Biochemist: How does a small helical protein grip a site where greasy side chains, lysines and exposed loop backbone lie side by side? The target is a bacterial MmcQ-like protein: MNAEQAQAYCLKRPDATMDFPFVPDVPVFKIKGKMFGLLGQCSENGKELGTEYAGCHFLNLKCDPDEAIMLRDIFPEVKAAYHMSKTHWISVVLIDSMPEKEIERLIDRSFALVVKSLKKTERLQLELKYPHEQLYR

All mutations are in a 94-residue minibinder, which starts as: PSLEDLIKELKKAAKEGASLEELLKLIKKIFIKLDEKDDKELQGIVIKELKNIVLGVTNDEEDAKEVLIYAQKAAKDENGGEMKIKVEEILDNQ

In silico complex, binder last:
């Protein structure tokens, strides 16, 4: 999954929006104004995620802390988040060795976690508009 | 500009409806100045004030914390990779 595909998948989430709150070239994906994804690019020196991933795009996603620890053990492409809380966020490097289905699953998980954390009125609005299986994974 | 001047400028910009990107420019300068003072009590006071200002823009406390973590990391990068402040830890203890 490349950066364009990752952006398209994030925007296919129910009522997902995109803006640029930090810098002009870093899309942030939101549901009801709350962040569930950030699409960045590693610098040429790889300071963000390591020299092996210099210049690569990455996707910051919200993640359960216990799952984040396990994913970082299983996938070299999954790192503690750069620029965000390392306890609650992961960085997923967007390279061919990272399975596309796993990236999609992690996007769906991040989206679901953020929807569950919304104010009750906002969450109920989404639950009335969309089937449960579209909001929660 | 002093730390106090920067905070005053930030409050004015927020009141006038400045974008988060514009506020982040001032917040980064505030973190650099705050790190130079190396005063833990002052760090707690200022970071709490910054969170309240950013909360007015994000309308979500968790996102406001993430904005400050982002700004601290960006300020560290602009400051030659050197910064002693632990913004995430300070936010977690409040």
């Amino acid at each position: 999954m490349n950066a364009e595909q990752a952006q398209a998948y994030c925007l296919k989430r129910p009522d997902a929006t995109m803006d640029f709150p930090f810098v002009p070239d870093v899309p942030v994906f939101k549901i009801k104004g709350k962040m569930f994804g950030l699409l960045g690019q590693c610098s040429e020196n790889g300071k963000e995620l390591g020299t092996e991933y210099a210049g690569c795009h990455f996707l910051n996603l919200k993640c359960d802390p216990d799952e984040a620890i396990m994913l970082r053990d299983i996938f070299p492409e999954v790192k503690a988040a750069y620029h965000m809380s390392k306890t609650h966020w992961i960085s997923v490097v967007l390279i061919d060795s990272m399975p596309e289905k796993e990236i999609e699953r992690l996007i769906d998980r991040s989206f679901a976690l953020v929807v569950k954390s919304l104010k009750k009125t906002e969450r109920l609005q989404l639950e009335l508009k969309y089937p449960h299986e579209q909001l929660y994974r | 500009p002093s730390l106090e001047d920067l905070i005053k400028e930030l409050k004015k910009a927020a009141k006038e409806g400045a974008s988060l990107e514009e506020l982040l420019k001032l917040i980064k300068k505030i973190f650099i100045k705050l790190d130079e003072k190396d005063d833990k009590e002052l760090q707690g006071i200022v970071i709490k004030e910054l969170k309240n200002i950013v909360l007015g823009v994000t309308n979500d406390e968790e996102d406001a914390k993430e904005v400050l973590i982002y700004a601290q990391k960006a300020a560290k990068d602009e400051n030659g990779g050197e910064m002693k402040i632990k913004v995430e830890e300070i936010l977690d203890n409040q």

Structural biologist: It has to reconcile nonpolar packing with charge and hydrogen bonding. Every structure and effect here is computed, with nothing measured in a lab.

Biochemist: Does glutamate 88 to threonine, in helix 5, help or hurt?

Structural biologist: It hurts predicted binding badly. Glu88 hydrogen-bonds to the target's Ser85, which threonine may be too short to reach. The variant has no reliable docked position.

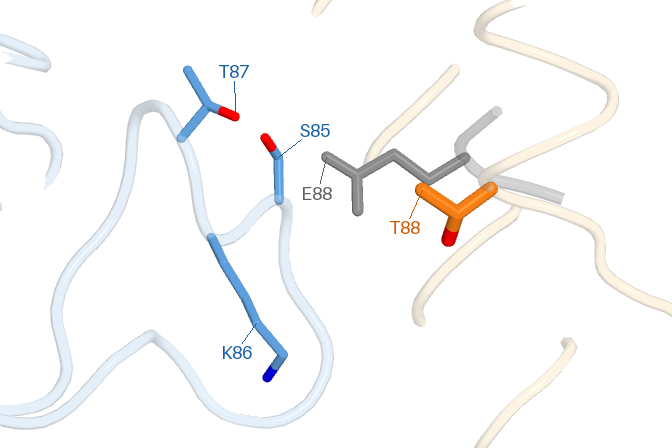
Glutamate 88 to threonine, with the old side chain gray, the new one orange and target Ser85, Lys86 and Thr87 blue. The close-ups each come from a single predicted structure, whose polar contacts are dashed; some don't hold up in repeat predictions, and the text doesn't count them.

Biochemist: Would you keep or drop isoleucine 69 to lysine, in helix 4?

Structural biologist: Drop it; modelled binding suffers greatly. Ile69 rests against the target's Met84 and Ser85. A charge probably suits that methionine poorly, though the new placement is uncertain.

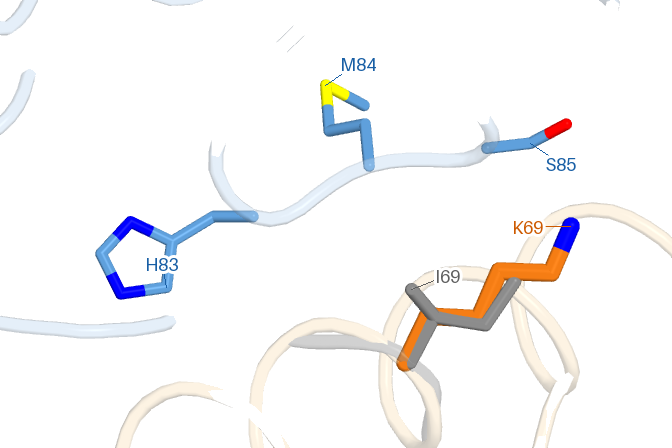
Isoleucine 69 to lysine, overlaid on the earlier pose beside target His83, Met84 and Ser85.

Biochemist: Your verdict on glutamate 21 to glutamine, in helix 2?

Structural biologist: A predicted help, making this the current lead. Glu21 touches the target's Pro24 and shares a backbone hydrogen bond with its Pro21. Gln21 instead bonds to the target's Phe20 backbone and lies along Phe22, Val23 and Pro24. Unlike a carboxylate, its amide can donate a hydrogen bond, which may suit this loop.

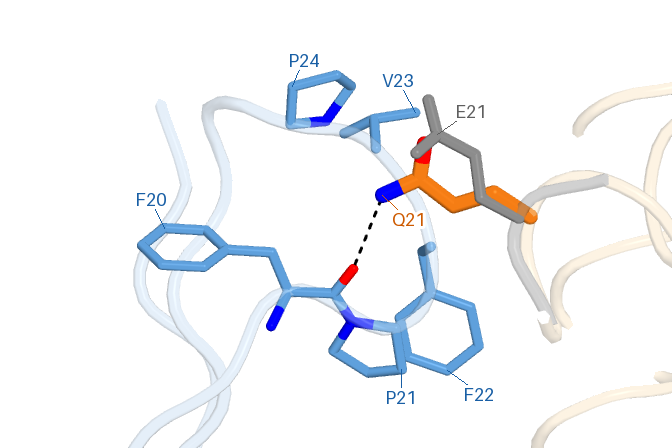
Glutamate 21 to glutamine, with target Phe20 through Pro24.

Biochemist: Does glutamine 21 to leucine, with glutamate 62 to asparagine, outperform the current lead?

Structural biologist: No, it is predicted to underperform severely, with no convincing pose. Leucine's side chain cannot hydrogen-bond to the target's Phe20 backbone. Glu62, in helix 4, only grazes the target's Lys34 in this lead, but either mutation could be responsible.

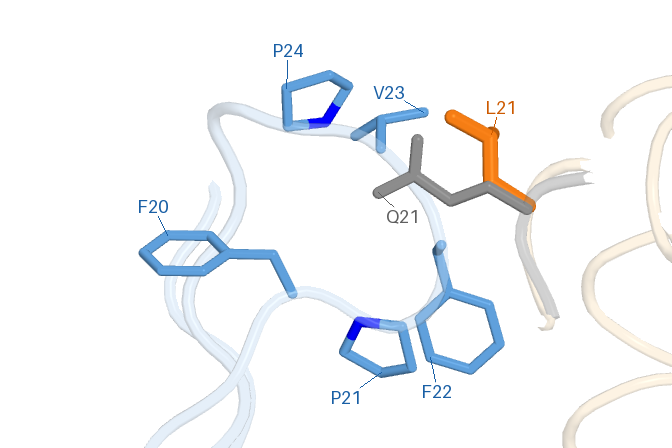
Glutamine 21 to leucine, overlaid on the earlier pose beside target Phe20 through Pro24.

Biochemist: Does aspartate 77 to isoleucine, in helix 4, gain or lose affinity?

Structural biologist: It loses much of its predicted affinity. Asp77 forms a salt bridge with the target's Lys47 and a hydrogen bond with its Tyr82. Isoleucine can make neither, perhaps explaining why the docking becomes doubtful.

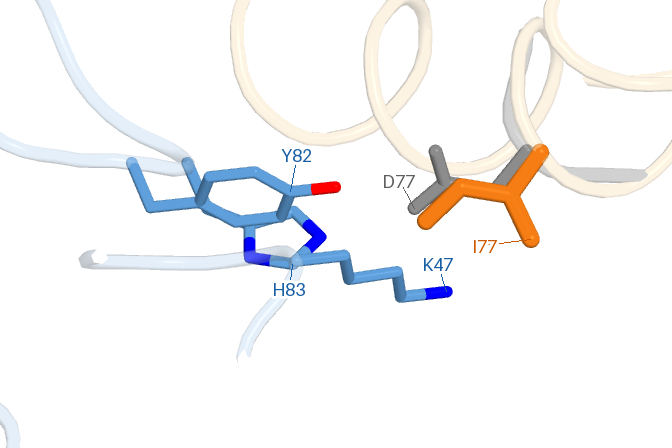
Aspartate 77 to isoleucine, overlaid on the earlier pose beside target Lys47, Tyr82 and His83.

Biochemist: Up, down or flat for glutamate 66 to phenylalanine plus valine 67 to tryptophan?

Structural biologist: Far down, by prediction. In helix 4, Glu66 nestles against the target's Met35 and Met84, hydrogen-bonding to its Trp89 and Ser85 backbone, while Val67 meets target Phe22. Two large rings may crowd this area and cost those bonds; no dependable pose emerges.

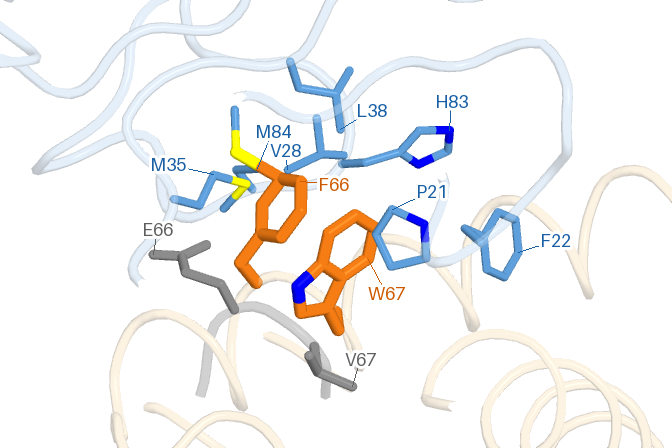
Glutamate 66 to phenylalanine and valine 67 to tryptophan, near target Phe22, Met35 and Met84.

Biochemist: Do leucine 20 to methionine and lysine 73 to asparagine together help or hurt?

Structural biologist: They help predicted binding, and both join the current lead. Met20, in helix 2, touches the target's Pro21 as leucine does. In helix 4, Lys73 leans on target Tyr82 and His83, whereas Asn73 contacts His83 and bonds to its backbone. The binder's Asp77 also trades its bridge to target Lys47 for a hydrogen bond to His83. That network may explain the gain, but neither mutation is isolated.

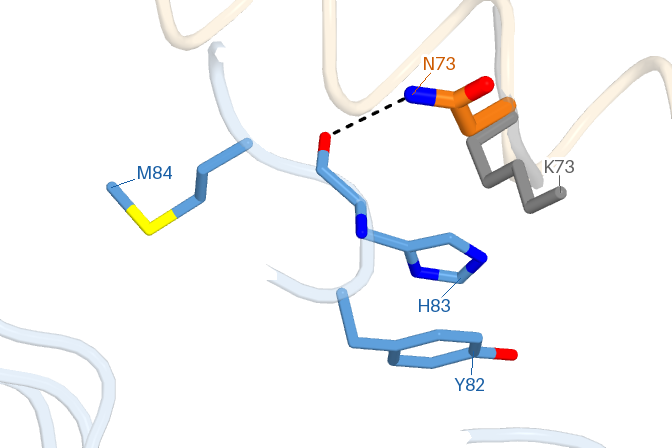
Lysine 73 to asparagine, with target Tyr82, His83 and Met84.

Biochemist: Keep or drop asparagine 59 to phenylalanine?

Structural biologist: Drop it; expected binding falls sharply. This loop asparagine only brushes the target's Lys119, and phenylalanine finds no consistent partner. The contacts don't explain the loss.

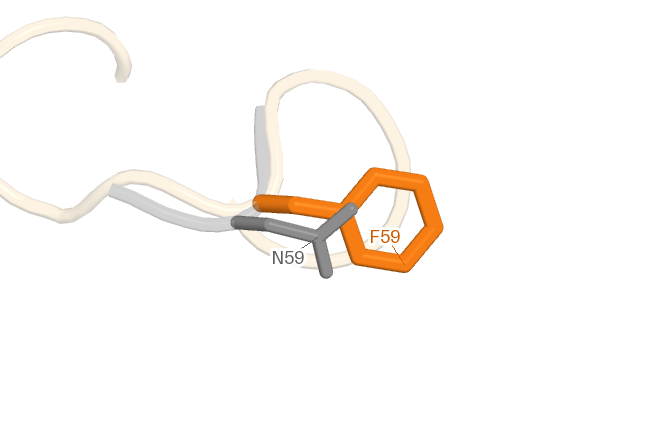
Asparagine 59 to phenylalanine, with no target residue near enough to draw.

Biochemist: How do you judge isoleucine 69 to tyrosine?

Structural biologist: A major hindrance, as modelled. Tyrosine keeps contact with the target's Ser85 but loses Met84. Hydrogen bonds also vanish from binder Asn73 and Asp77 to target His83, and from binder Glu88 to Ser85. The ring probably pushes that loop out of register.

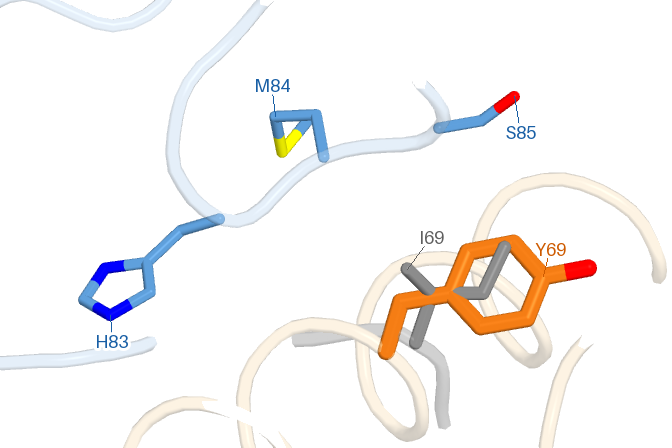
Isoleucine 69 to tyrosine, with target His83, Met84 and Ser85.

Biochemist: Does asparagine 73 to isoleucine, with aspartate 77 to proline, beat the current lead?

Structural biologist: No, its predicted binding is far weaker. Ile73 touches the target's Tyr82 and His83 without asparagine's backbone bond. Pro77 loses aspartate's bonds to both, merely skims target Lys47, and may also distort the helix.

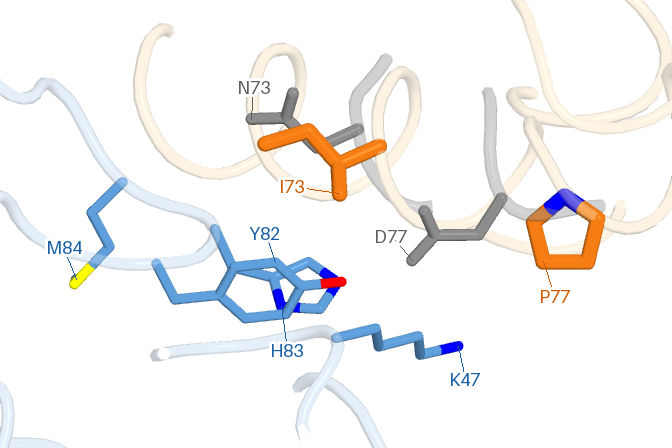
Asparagine 73 to isoleucine and aspartate 77 to proline, near target Lys47, Tyr82 and His83.

Biochemist: Is affinity gained or lost with aspartate 63 to asparagine plus tyrosine 70 to threonine, both in helix 4?

Structural biologist: Heavily lost in the prediction, with the placement unresolved. Asp63 sits against the target's Lys34 and Met35, bonding to the latter's backbone, and Tyr70 spans target Phe22 and His83. Losing the charge, the ring or both could matter.

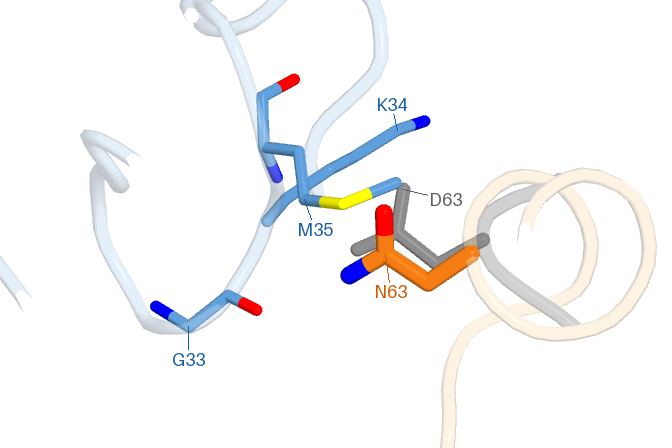
Aspartate 63 to asparagine, overlaid on the earlier pose beside target Gly33, Lys34 and Met35.

Biochemist: Up, down or flat for leucine 24 to tyrosine with aspartate 60 to asparagine?

Structural biologist: Predicted binding goes up, so both enter the current lead. Tyr24, in helix 2, keeps leucine's contact with the target's Phe22. Loop residue Asn60 still touches target Lys34 but gives up the salt bridge. Elsewhere, binder Gln21 adds a backbone bond to target Pro21, and binder Tyr70 reaches target Leu38. Aromatic packing may improve the seating, though the credit cannot be divided.

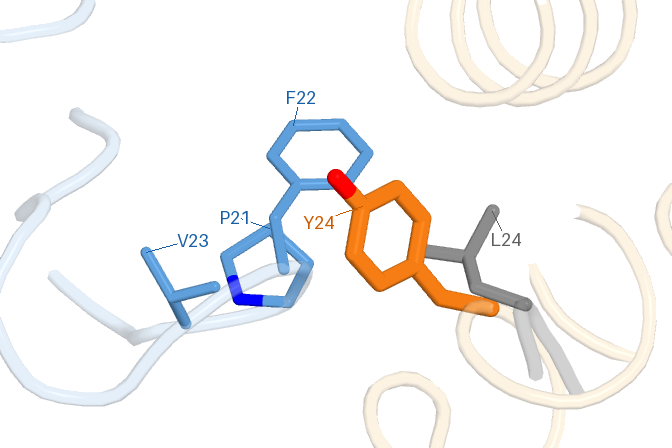
Leucine 24 to tyrosine, with target Pro21, Phe22 and Val23.

Biochemist: Does glutamate 66 to histidine, with tyrosine 70 to isoleucine, help or hurt?

Structural biologist: It hurts computed binding greatly, leaving no trustworthy pose. Histidine may not reproduce glutamate's bonds to the target's Ser85 and Trp89, and isoleucine probably cannot span its Phe22, Leu38 and His83.

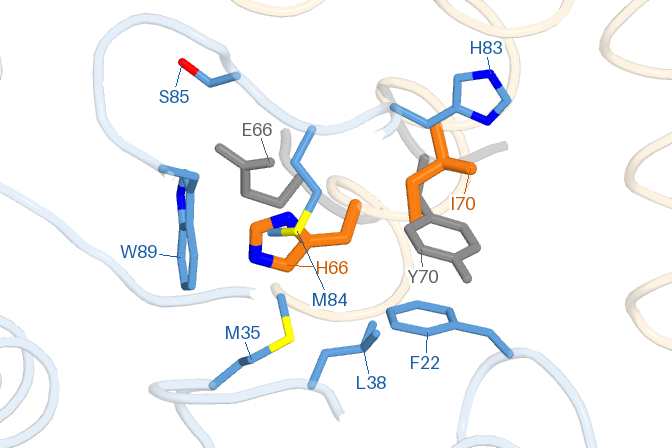
Glutamate 66 to histidine and tyrosine 70 to isoleucine, near target Phe22, His83, Ser85 and Trp89.

Biochemist: Would you keep glutamine 21 to aspartate plus asparagine 73 to valine?

Structural biologist: Drop it; predicted binding suffers badly. Aspartate is shorter and puts a charge back beside the target's Phe20 loop, while valine's side chain cannot bond to its His83 backbone. With the pose uncertain, both explanations are tentative.

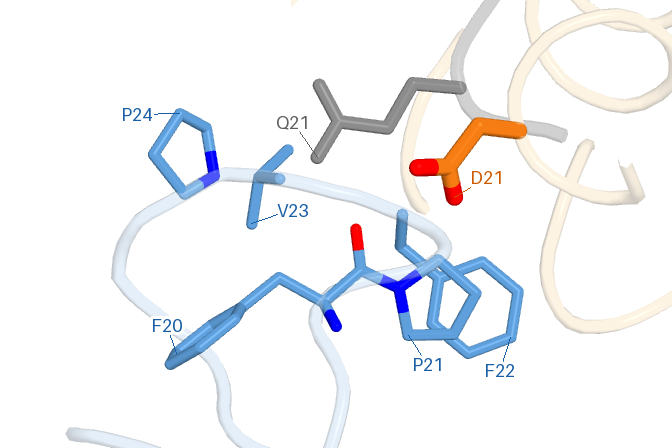
Glutamine 21 to aspartate, with target Phe20 through Pro24.

Biochemist: Your verdict on glutamate 62 to arginine with alanine 74 to valine?

Structural biologist: A large predicted hindrance, without a settled pose. In this lead, Glu62 forms salt bridges with the target's Lys34 and Lys62, which would probably repel arginine. Ala74, in helix 4, just reaches target His83, so valine might add crowding.

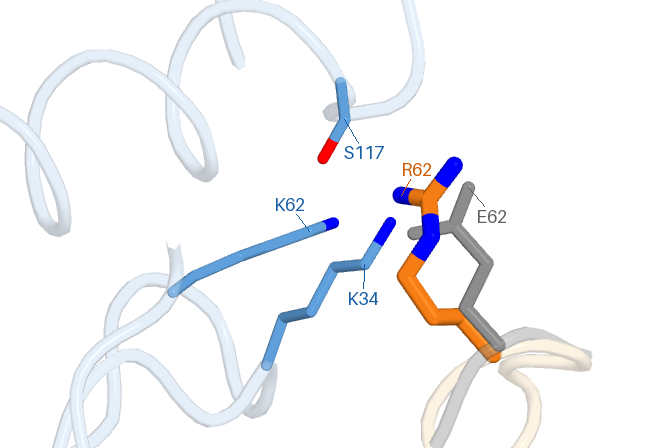
Glutamate 62 to arginine, overlaid on the earlier pose beside target Lys34, Lys62 and Ser117.

Biochemist: Does tyrosine 70 to alanine outperform the current lead?

Structural biologist: No, it falls far short in predicted binding. Alanine retains contact with the target's Phe22 and the backbone bond to its His83, but loses the packing against Leu38 and His83. The ring's bulk appears to matter.

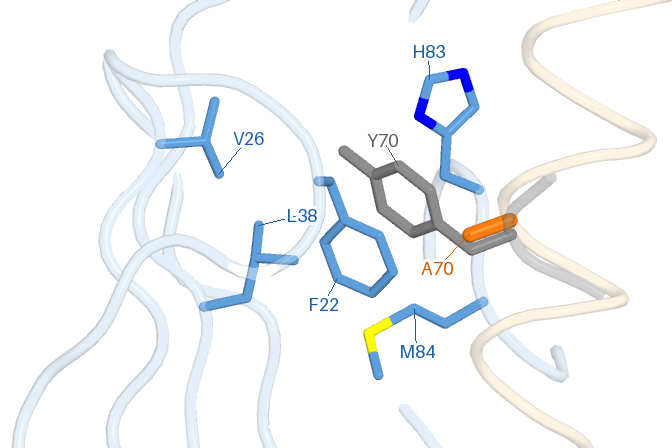
Tyrosine 70 to alanine, near target Phe22, Leu38 and His83.

Biochemist: Which design ranks best overall?

Structural biologist: The one carrying Met20, Gln21, Tyr24, Asn60 and Asn73. It has a confidently modelled interface and far better predicted binding than the start: PSLEDLIKELKKAAKEGASMQELYKLIKKIFIKLDEKDDKELQGIVIKELKNIVLGVTNNEEDAKEVLIYAQNAAKDENGGEMKIKVEEILDNQ

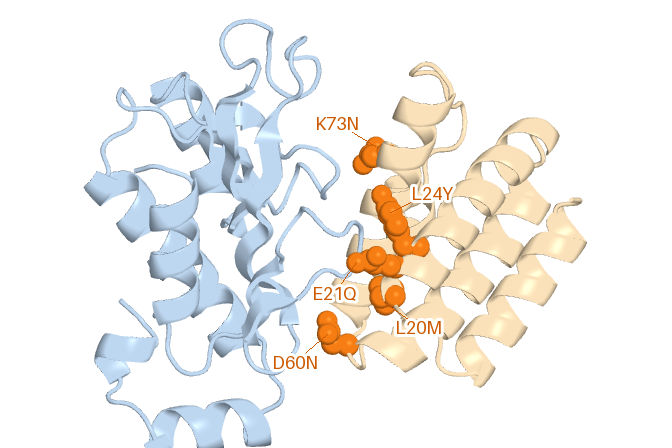
The final complex, target pale blue and binder pale orange, with side chains that differ from the start as orange spheres.

Biochemist: So what does this target want from a binder?

Structural biologist: The predictions favor close packing bordered by hydrogen bonds. Helix 4 supplies a large aromatic at 70, compact nonpolar residues at 67 and 69, and acids at 62, 63 and 66 facing the target's lysines, backbone and Trp89. Binder Asn73, Asp77 and Glu88 provide polar partners for the target's Tyr82 to Ser85 stretch. Against its Phe22 loop, helix 2 does best with a neutral amide at 21, flanked by Met20 and Tyr24.

Single mutations support the preferences at 21, 69, 70, 77 and 88; the others rest on contacts and paired changes. The predictions argue against charge or a big ring at 69, shrinking 70, phenylalanine at 59, stripping out hydrogen-bonding groups and, more tentatively, positive charge opposite the target's lysines.